The target is the methicillin resistance regulatory protein MecI.

Target sequence: MEKELTKVELQLMNVLWDKEAAFVNDILEALPDPKPAYNTVSTFMRILVNKGFVDYKAMGKSHQYFPLVSREAYMDYFLSGVKNTFFRGSFQSMLSFFAKKENLSKKQMDELIALLNENKR

Starting binder: SRGKVLLKLLMKFVEEPIAEAKEKIKTEGATKESRAYLKRLKNIYAHLELEPDIFAEKLAETFEEEEEENQ

Predicted starting complex, target first:
């Protein structure tokens, strides 16, 4: 899994992950208004097949799509990419990087650390 | 939750480079590299915005795992 999804592709994958399997009409019904055209969704589903994110079962002239990549696997891949691109492979270093970049005062940094510790269980 | 705090930090982190990249393109013109960078940043922000609860949970899990590895 070498590529990030676009916003539209992620929206479609979210529908498919929730439904586990779906026809284009099922996907359209789940999308927020204004809805895209049927052929637009159908085209994006074929793009996702080519990217290796989904496959389908032929059921007559219709295709029932299902995910090949789980929600968990994709979200882990996405965050790992962000972590490696921006934070030298560590989200803990994000705190130090953010403090330097945003010029946090000692008080603001202490408040951030306190919030993280307060929410630790 | 820790995840919600971490998500807010990450989203704020991404917002500033987006604004900087847009201004640089507006004033200096775009290159292939600067367009790709801005597109990637906007896509990262869109992911975080679309699934905030999932990403908050994942951030908290990853952050906790890193703490345990450093002990």
């Amino acid at each position: 899994m070498e590529k990030e999804l676009t916003k539209v592709e992620l929206q479609l994958m979210n529908v498919l992950w929730d439904k586990e399997a779906a026809f284009v009409n099922d996907i359209l019904e789940a999308l927020p208004d204004p809805k895209p055209a049927y052929n637009t969704v159908s085209t994006f589903m074929r793009i996702l097949v080519n990217k290796g994110f989904v496959d389908y079962k032929a059921m007559g002239k219709s295709h029932q799509y299902f995910p090949l990549v789980s929600r968990e696997a994709y979200m882990d891949y996405f965050l790992s990419g962000v972590k490696n691109t921006f934070f030298r492979g560590s989200f803990q270093s994000m705190l130090s990087f953010f403090a330097k970049k945003e010029n946090l005062s000692k008080k603001q940094m202490d408040e951030l650390i306190a919030l993280l510790n307060e929410n630790k269980r | 939750s820790r995840g919600k705090v971490l998500l807010k930090l990450l989203m704020k982190f991404v917002e500033e480079p987006i604004a900087e990249a847009k201004e640089k393109i507006k004033t200096e013109g775009a290159t292939k590299e600067s367009r790709a960078y801005l597109k990637r940043l906007k896509n990262i922000y869109a992911h975080l915005e679309l699934e905030p609860d999932i990403f908050a949970e994942k951030l908290a899990e990853t952050f906790e795992e890193e703490e345990e590895e450093n002990q």

All structures and effects on binding described here came from a prediction model, and none were measured in a lab.

The first mutant was E16Y, in the binder's first helix, where Glu16 sat near the like-charged Glu102 of the target. As a result of the swap, predicted affinity held, and the starting design remained the baseline. Tyr16 lay against MecI's Lys101 and Glu102 and hydrogen-bonded to the latter. That looked like better chemistry, but binder Arg40 also lost its hydrogen bond to target Thr85, and there was no net gain.

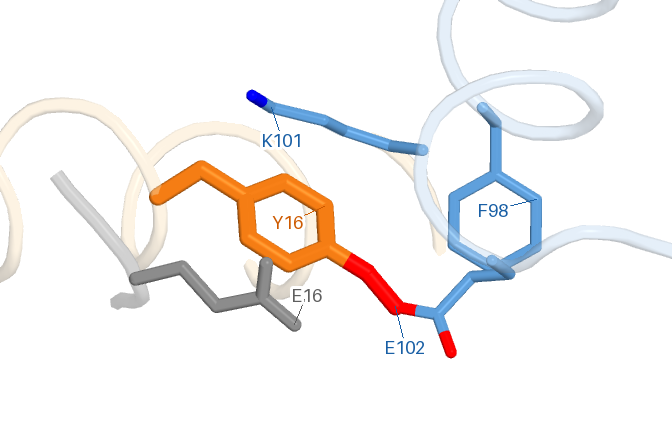
E16Y beside target Phe98, Lys101 and Glu102, with the old side chain in gray, the new one in orange and target residues in blue. These views use one predicted model apiece and draw its polar contacts as dashes; a bond that most other predictions lack is treated as absent in the text.

F63A replaced an aromatic ring in helix 3 that rested against the target's Phe91, Gln92 and Leu95. With it in place, the binder was predicted to underperform the baseline. Ala63 made no lasting contact, and nearby Glu67 lost its salt bridge to target Lys120. A methyl group was probably too small to cover this largely hydrophobic patch.

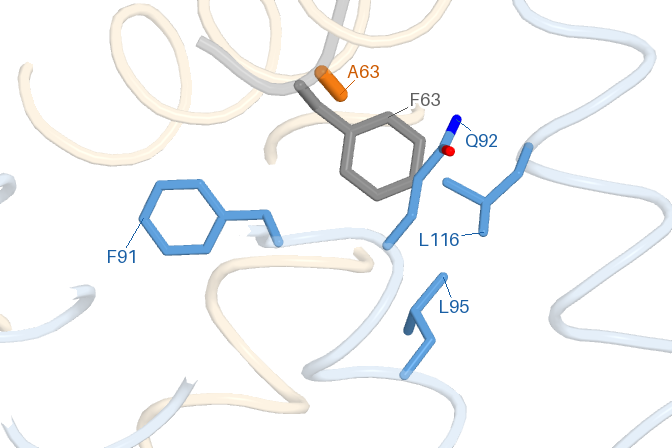
F63A with target Phe91, Gln92, Leu95 and Leu116.

S1V/E67K changed both ends of the binder. Ser1 had a backbone hydrogen bond to MecI's Asn119, and Glu67 a salt bridge to its Lys120. For this pair, computed binding went down. Val1 had no consistent partner, and Lys67 only grazed target Gln92 and Asn119. Reversing a charge beside a target lysine was a plausible cause, though neither swap was tried alone.

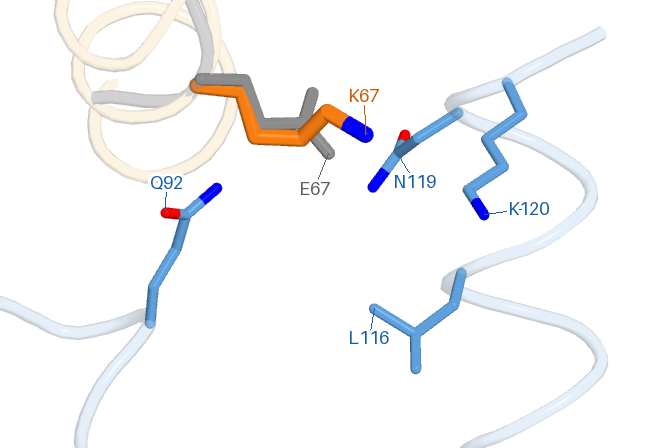
E67K with target Gln92, Leu116, Asn119 and Lys120.

R40A/N43L altered two polar residues in helix 2. Arg40 formed a salt bridge with target Glu4 and a hydrogen bond with Thr85, while Asn43 hydrogen-bonded to the target backbone at Leu5 and Lys7. Applied to this binder, the pair was predicted to be severely detrimental. Ala40 fell out of contact, and Leu43 leaned on MecI's Thr6 and Lys7 with no way to make side-chain hydrogen bonds. The loss of polar anchoring was the likely problem, but it could not be assigned to one position.

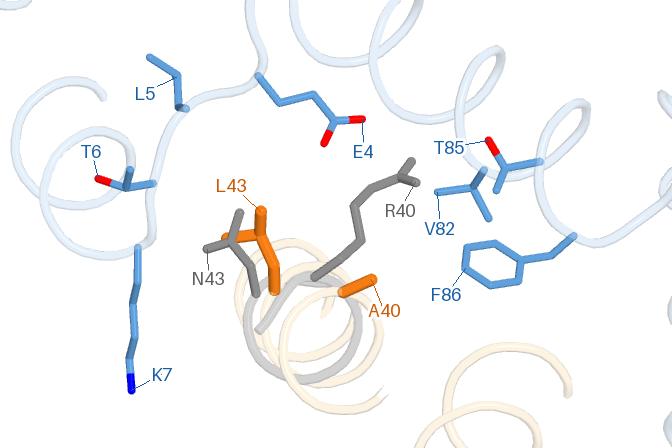
R40A/N43L with target Glu4, Leu5, Thr6, Lys7, Val82, Thr85 and Phe86.

E66S shortened a well-connected residue in helix 3. Glu66 paired with target Lys83, lay along Ser90, Phe91 and Gln92, and hydrogen-bonded to Ser90 and the backbone of the other two. The affinity prediction was a steep decline from the baseline. Ser66 kept only a contact with Phe91, presumably because it could not reach into that polar network.

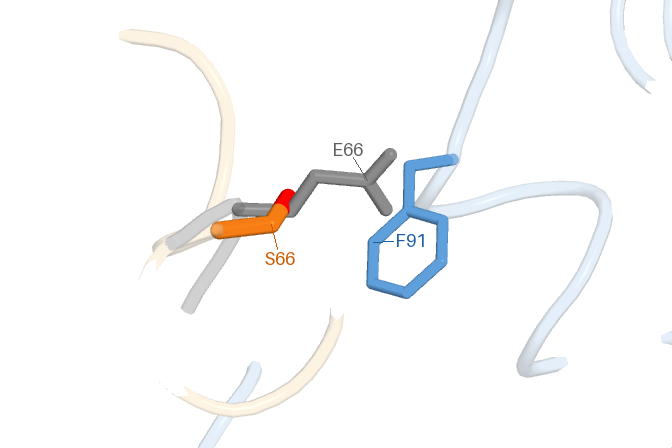
E66S and target Phe91, with the old binder laid onto the new pose.

N43Q added one methylene to the binder residue that held MecI's backbone at Leu5 and Lys7. As a result, modelled affinity decreased. Gln43 made neither hydrogen bond and merely brushed target Thr6. Since the amide group was retained, the site seemed to need it at just the distance asparagine provided.

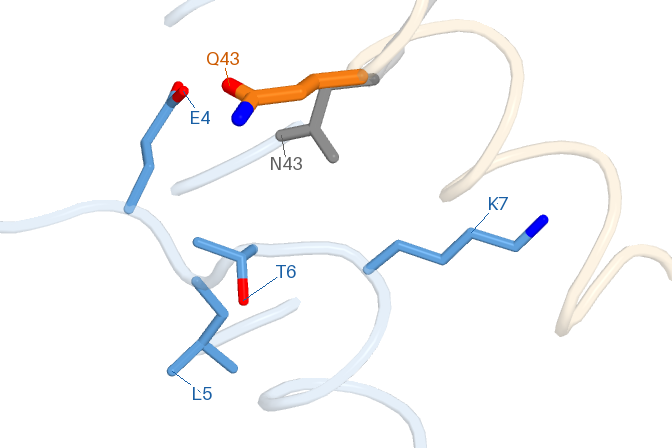
N43Q with target Glu4, Leu5, Thr6 and Lys7.

K58N removed a positive charge in helix 3, where Lys58 formed salt bridges with the target's Glu72 and Asp76 and touched its Leu79. With this swap, the binder was expected to fall short of the baseline. Asn58 retained only the Leu79 contact. A short, neutral side chain was probably a poor match for two acidic neighbors, and a new salt bridge from binder Glu51 to target Arg71 did not compensate.

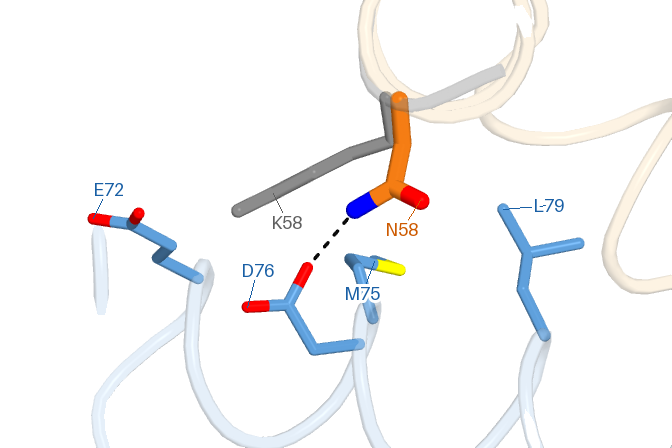
K58N with target Glu72, Met75, Asp76 and Leu79.

R40Y put an aromatic ring in place of the arginine that engaged MecI's Glu4 and Thr85. Here predicted binding stayed put, and the baseline was kept. Tyr40 rested against target Glu4 and Phe86, perhaps trading polar bonds for comparable packing. The salt bridge therefore looked dispensable, which cast more suspicion on position 43 in R40A/N43L without settling the matter.

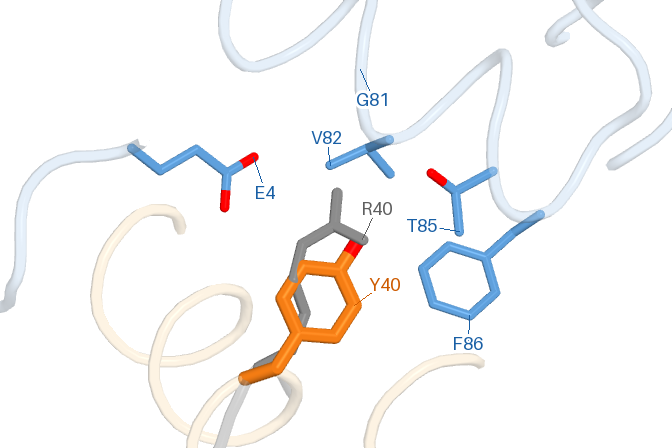
R40Y with target Glu4, Gly81, Val82, Thr85 and Phe86.

E51N fell in the loop between binder helices 2 and 3, where Glu51 touched and hydrogen-bonded to target Asn14. Applied to this binder, it was predicted to be beneficial, and the mutant became the new baseline. Asn51 preserved the hydrogen bond and added a contact with MecI's Met75. A compact, uncharged amide may have been easier to fit beside that hydrophobic residue than a carboxylate.

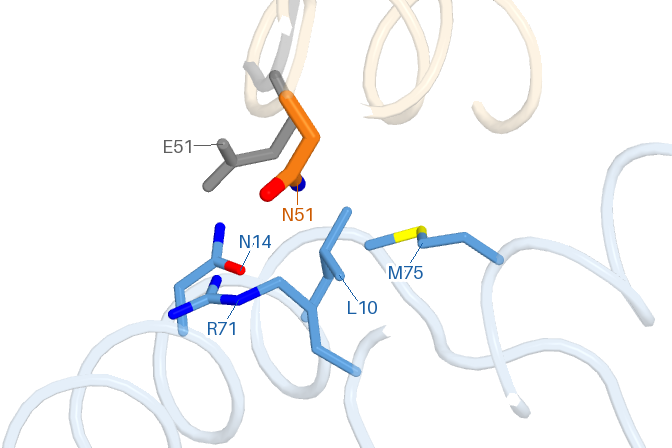
E51N with target Leu10, Asn14, Arg71 and Met75.

K58N was then tried on top of E51N. In this background, Lys58 lay against target Glu72, Met75 and Asp76 and still paired with both acids. The computed affinity marked a decline from the baseline. Asn58 found a hydrogen bond to Asp76 and touched Leu79, but that apparently could not replace the salt bridges. Both backgrounds thus pointed to a preference for a long, positive side chain.

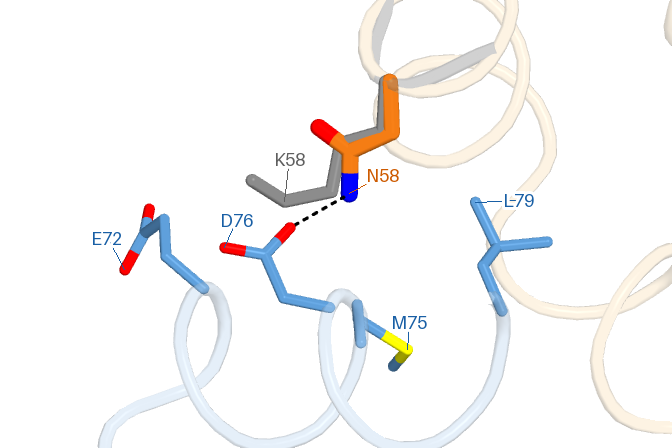
K58N in the E51N background, with target Glu72, Met75, Asp76 and Leu79.

E16Y/F55L combined swaps in helices 1 and 3. Glu16 now had a salt bridge to target Lys101 while remaining near Glu102, and Phe55 sat against MecI's Met75, Phe78 and Leu79. As a result of the pair, predicted affinity increased, so both swaps joined E51N in the baseline. Tyr16 again contacted Lys101 and hydrogen-bonded to Glu102, and Leu55 kept the phenylalanine's partners. Nearby, binder Leu48 reached target Phe78, the backbone of Leu50 bonded to target Asn14, and Asn51 bonded to target Arg71. The smaller leucine may have let this region settle closer. E16Y had been neutral earlier, but that was in another background, so F55L could not take sole credit.

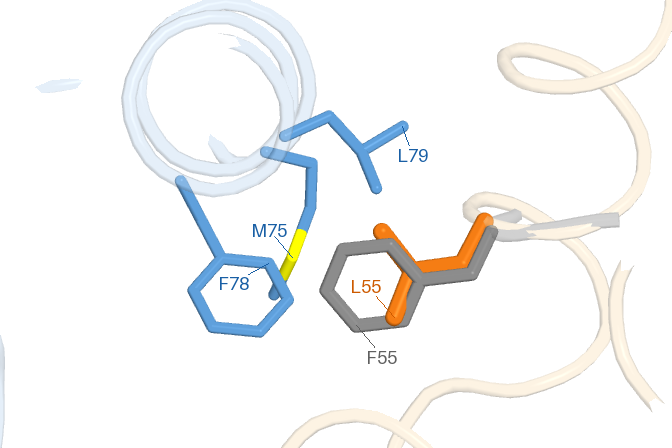
F55L with target Met75, Phe78 and Leu79.

I44V/T62E changed Ile44 in helix 2, which nestled against the target's Phe78, Val82 and Phe86, and Thr62 in helix 3, which touched its Phe91. With both in place, the binder matched the baseline in the prediction, and neither was kept. Val44 lost Phe86. Glu62 stayed on Phe91 and gained a salt bridge to target Lys83, but binder Glu66 lost its own, so the interaction seemed simply to have changed hands.

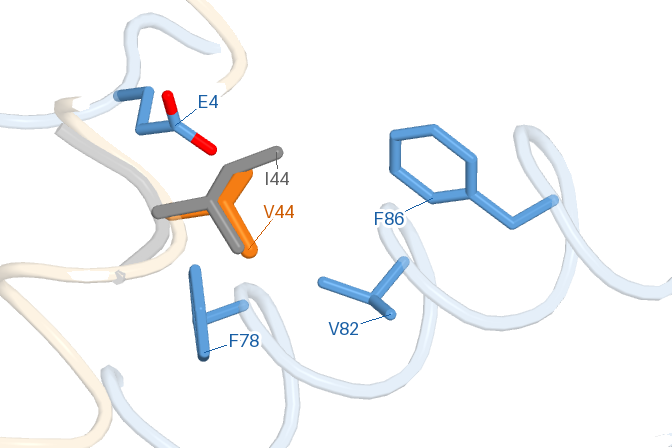
I44V with target Glu4, Phe78, Val82 and Phe86.

V14M/I44V paired the same trimming of Ile44 with a swap at Val14, a helix 1 residue with no regular target contact. Modelled binding was essentially unchanged, as was the baseline. Val44 now touched only MecI's Phe78, while Met14 reached its Phe86. The longer methionine may have made up for some of the hydrophobic contact that valine gave away.

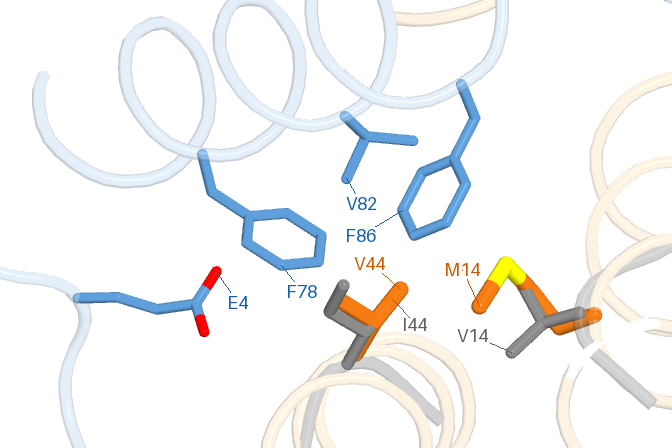
V14M/I44V with target Glu4, Phe78, Val82 and Phe86.

Y16D/R40I replaced Tyr16, which lay against target Lys101 and Glu102, and Arg40, which paired with target Glu4. Applied to the baseline, the two were predicted to be neutral and were not adopted. Asp16 only skimmed MecI's Asn103, and Ile40 had no stable partner. Losing those interactions at no evident cost suggested that neither position carried much of the interface.

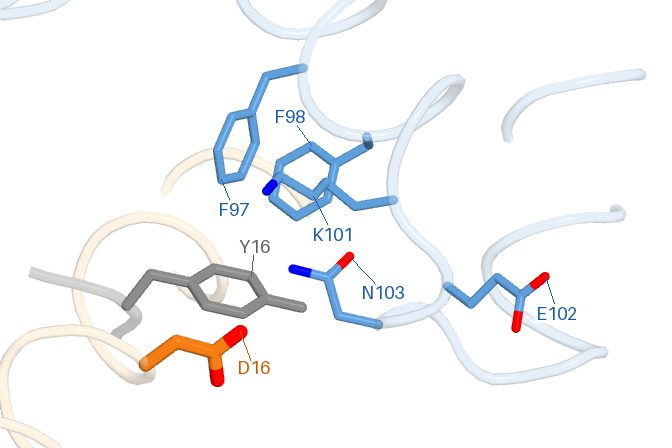
Y16D with target Phe97, Phe98, Lys101, Glu102 and Asn103.

R2W/L55Y introduced two large aromatics. Arg2, in helix 1, ran along the target's Leu116, Asn119 and Lys120 despite sharing the lysine's charge, and Leu55 sat against its Met75, Phe78 and Leu79. The predicted affinity showed a sharp drop from the baseline. Trp2 contacted target Leu95 instead, and binder Val5 and Leu6 both lost target Leu116. Tyr55 kept the same neighbors but brought a hydroxyl to a hydrophobic patch. Either a disturbed helix 1 or that polar group could have been responsible.

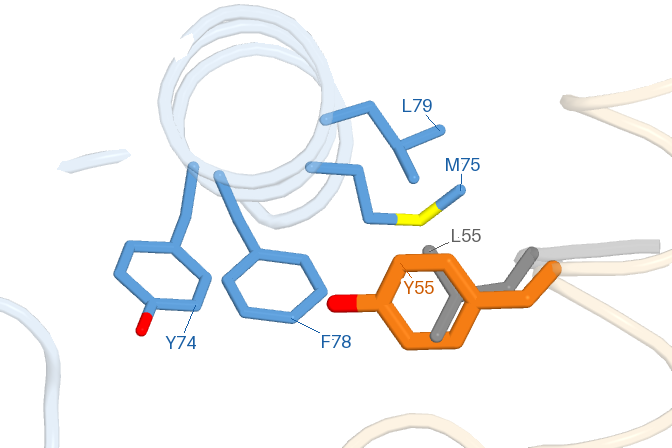
L55Y with target Tyr74, Met75, Phe78 and Leu79.

L50K/L59H exchanged two binder leucines. Leu50, at the end of helix 2, touched MecI's Leu10 and Gln11 and made a backbone hydrogen bond to its Asn14, while Leu59 in helix 3 contacted its Leu79 and Phe91. As a result of these swaps, computed affinity fell heavily. The binder could no longer be placed reliably, so there were no new contacts to interpret. Putting charged or polar groups against hydrophobic surfaces was a likely cause, with each swap's share unknown.

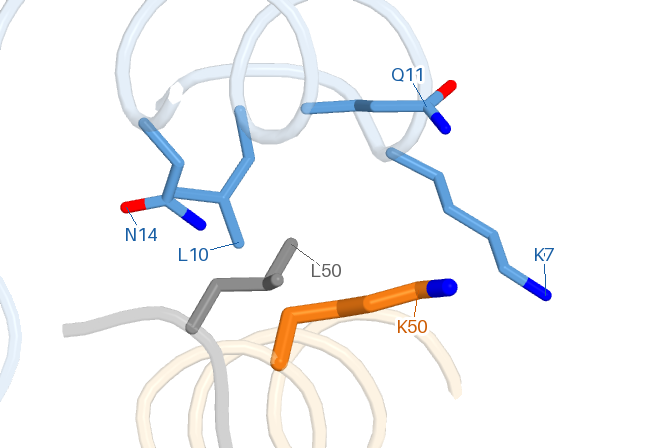
L50K with target Lys7, Leu10, Gln11 and Asn14.

V5I slightly enlarged a helix 1 residue that touched target Leu116. With it in place, the binder was predicted to perform on a par with the baseline, and valine stayed. Ile5 also reached MecI's Leu115 and Asn119. There was apparently room for another carbon, but the extra contacts did not translate into a gain.

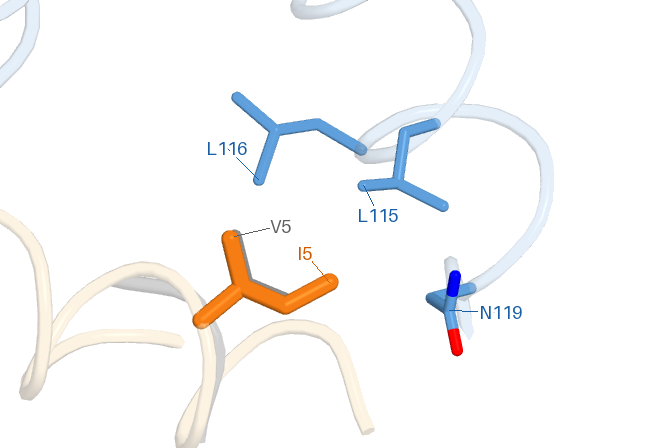
V5I with target Leu115, Leu116 and Asn119.

P17Y/E66Q changed Pro17 in helix 1, which only just reached target Phe86, and Glu66, with its bonds to target Lys83, Ser90 and the Phe91 and Gln92 backbone. Predicted binding stayed level, and the pair was not carried forward. Tyr17 met MecI's Phe97. Gln66 kept the Ser90 hydrogen bond and the Gln92 contact but lost the salt bridge and backbone bonds. Compared with serine, glutamine's reach may have preserved enough, or Tyr17 may have masked a loss.

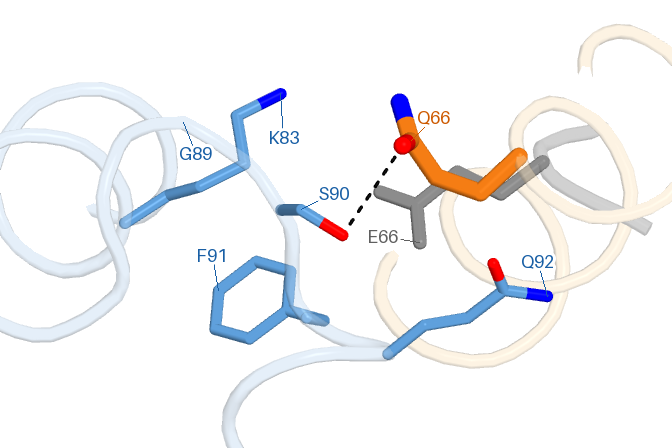
E66Q with target Lys83, Gly89, Ser90, Phe91 and Gln92.

The best design overall was E16Y/E51N/F55L, which had a confidently modelled interface and was predicted to bind better than the starting binder.

Final binder: SRGKVLLKLLMKFVEYPIAEAKEKIKTEGATKESRAYLKRLKNIYAHLELNPDILAEKLAETFEEEEEENQ

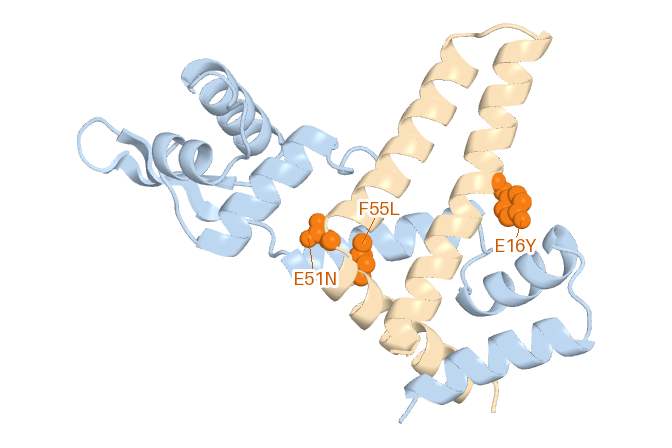
The final complex, with the target in pale blue, the binder in pale orange and the side chains that differ from the start as orange spheres.

Taken together, the predictions favored a binder that covered MecI's hydrophobic surface and anchored itself with well-placed polar groups. The covering came from binder Phe63 against target Phe91 and Leu95, Leu55 and Leu59 around target Leu79, Leu50 against target Leu10, and Ile44, or a valine, against target Phe78. Binder Leu9, Leu10, Phe13 and His47 also lined this surface, though they were never varied.

For the polar anchors, the predictions favored asparagine at binder position 43 for the target backbone at Leu5 and Lys7, asparagine at 51 beside target Asn14 and Met75, and lysine at 58 facing target Glu72 and Asp76. Position 66 appeared to need a long polar side chain, glutamate or possibly glutamine, reaching target Ser90 and Gln92. Positions 5, 16 and 40 were more forgiving.

The changes to avoid, by these predictions, were shrinking Phe63 or Glu66 to a small residue, lengthening Asn43 and neutralizing Lys58. Polar replacements at 50 and 59, tryptophan at 2 with tyrosine at 55, and a charge reversal at 67 were also disfavored, although that evidence came only from double mutants.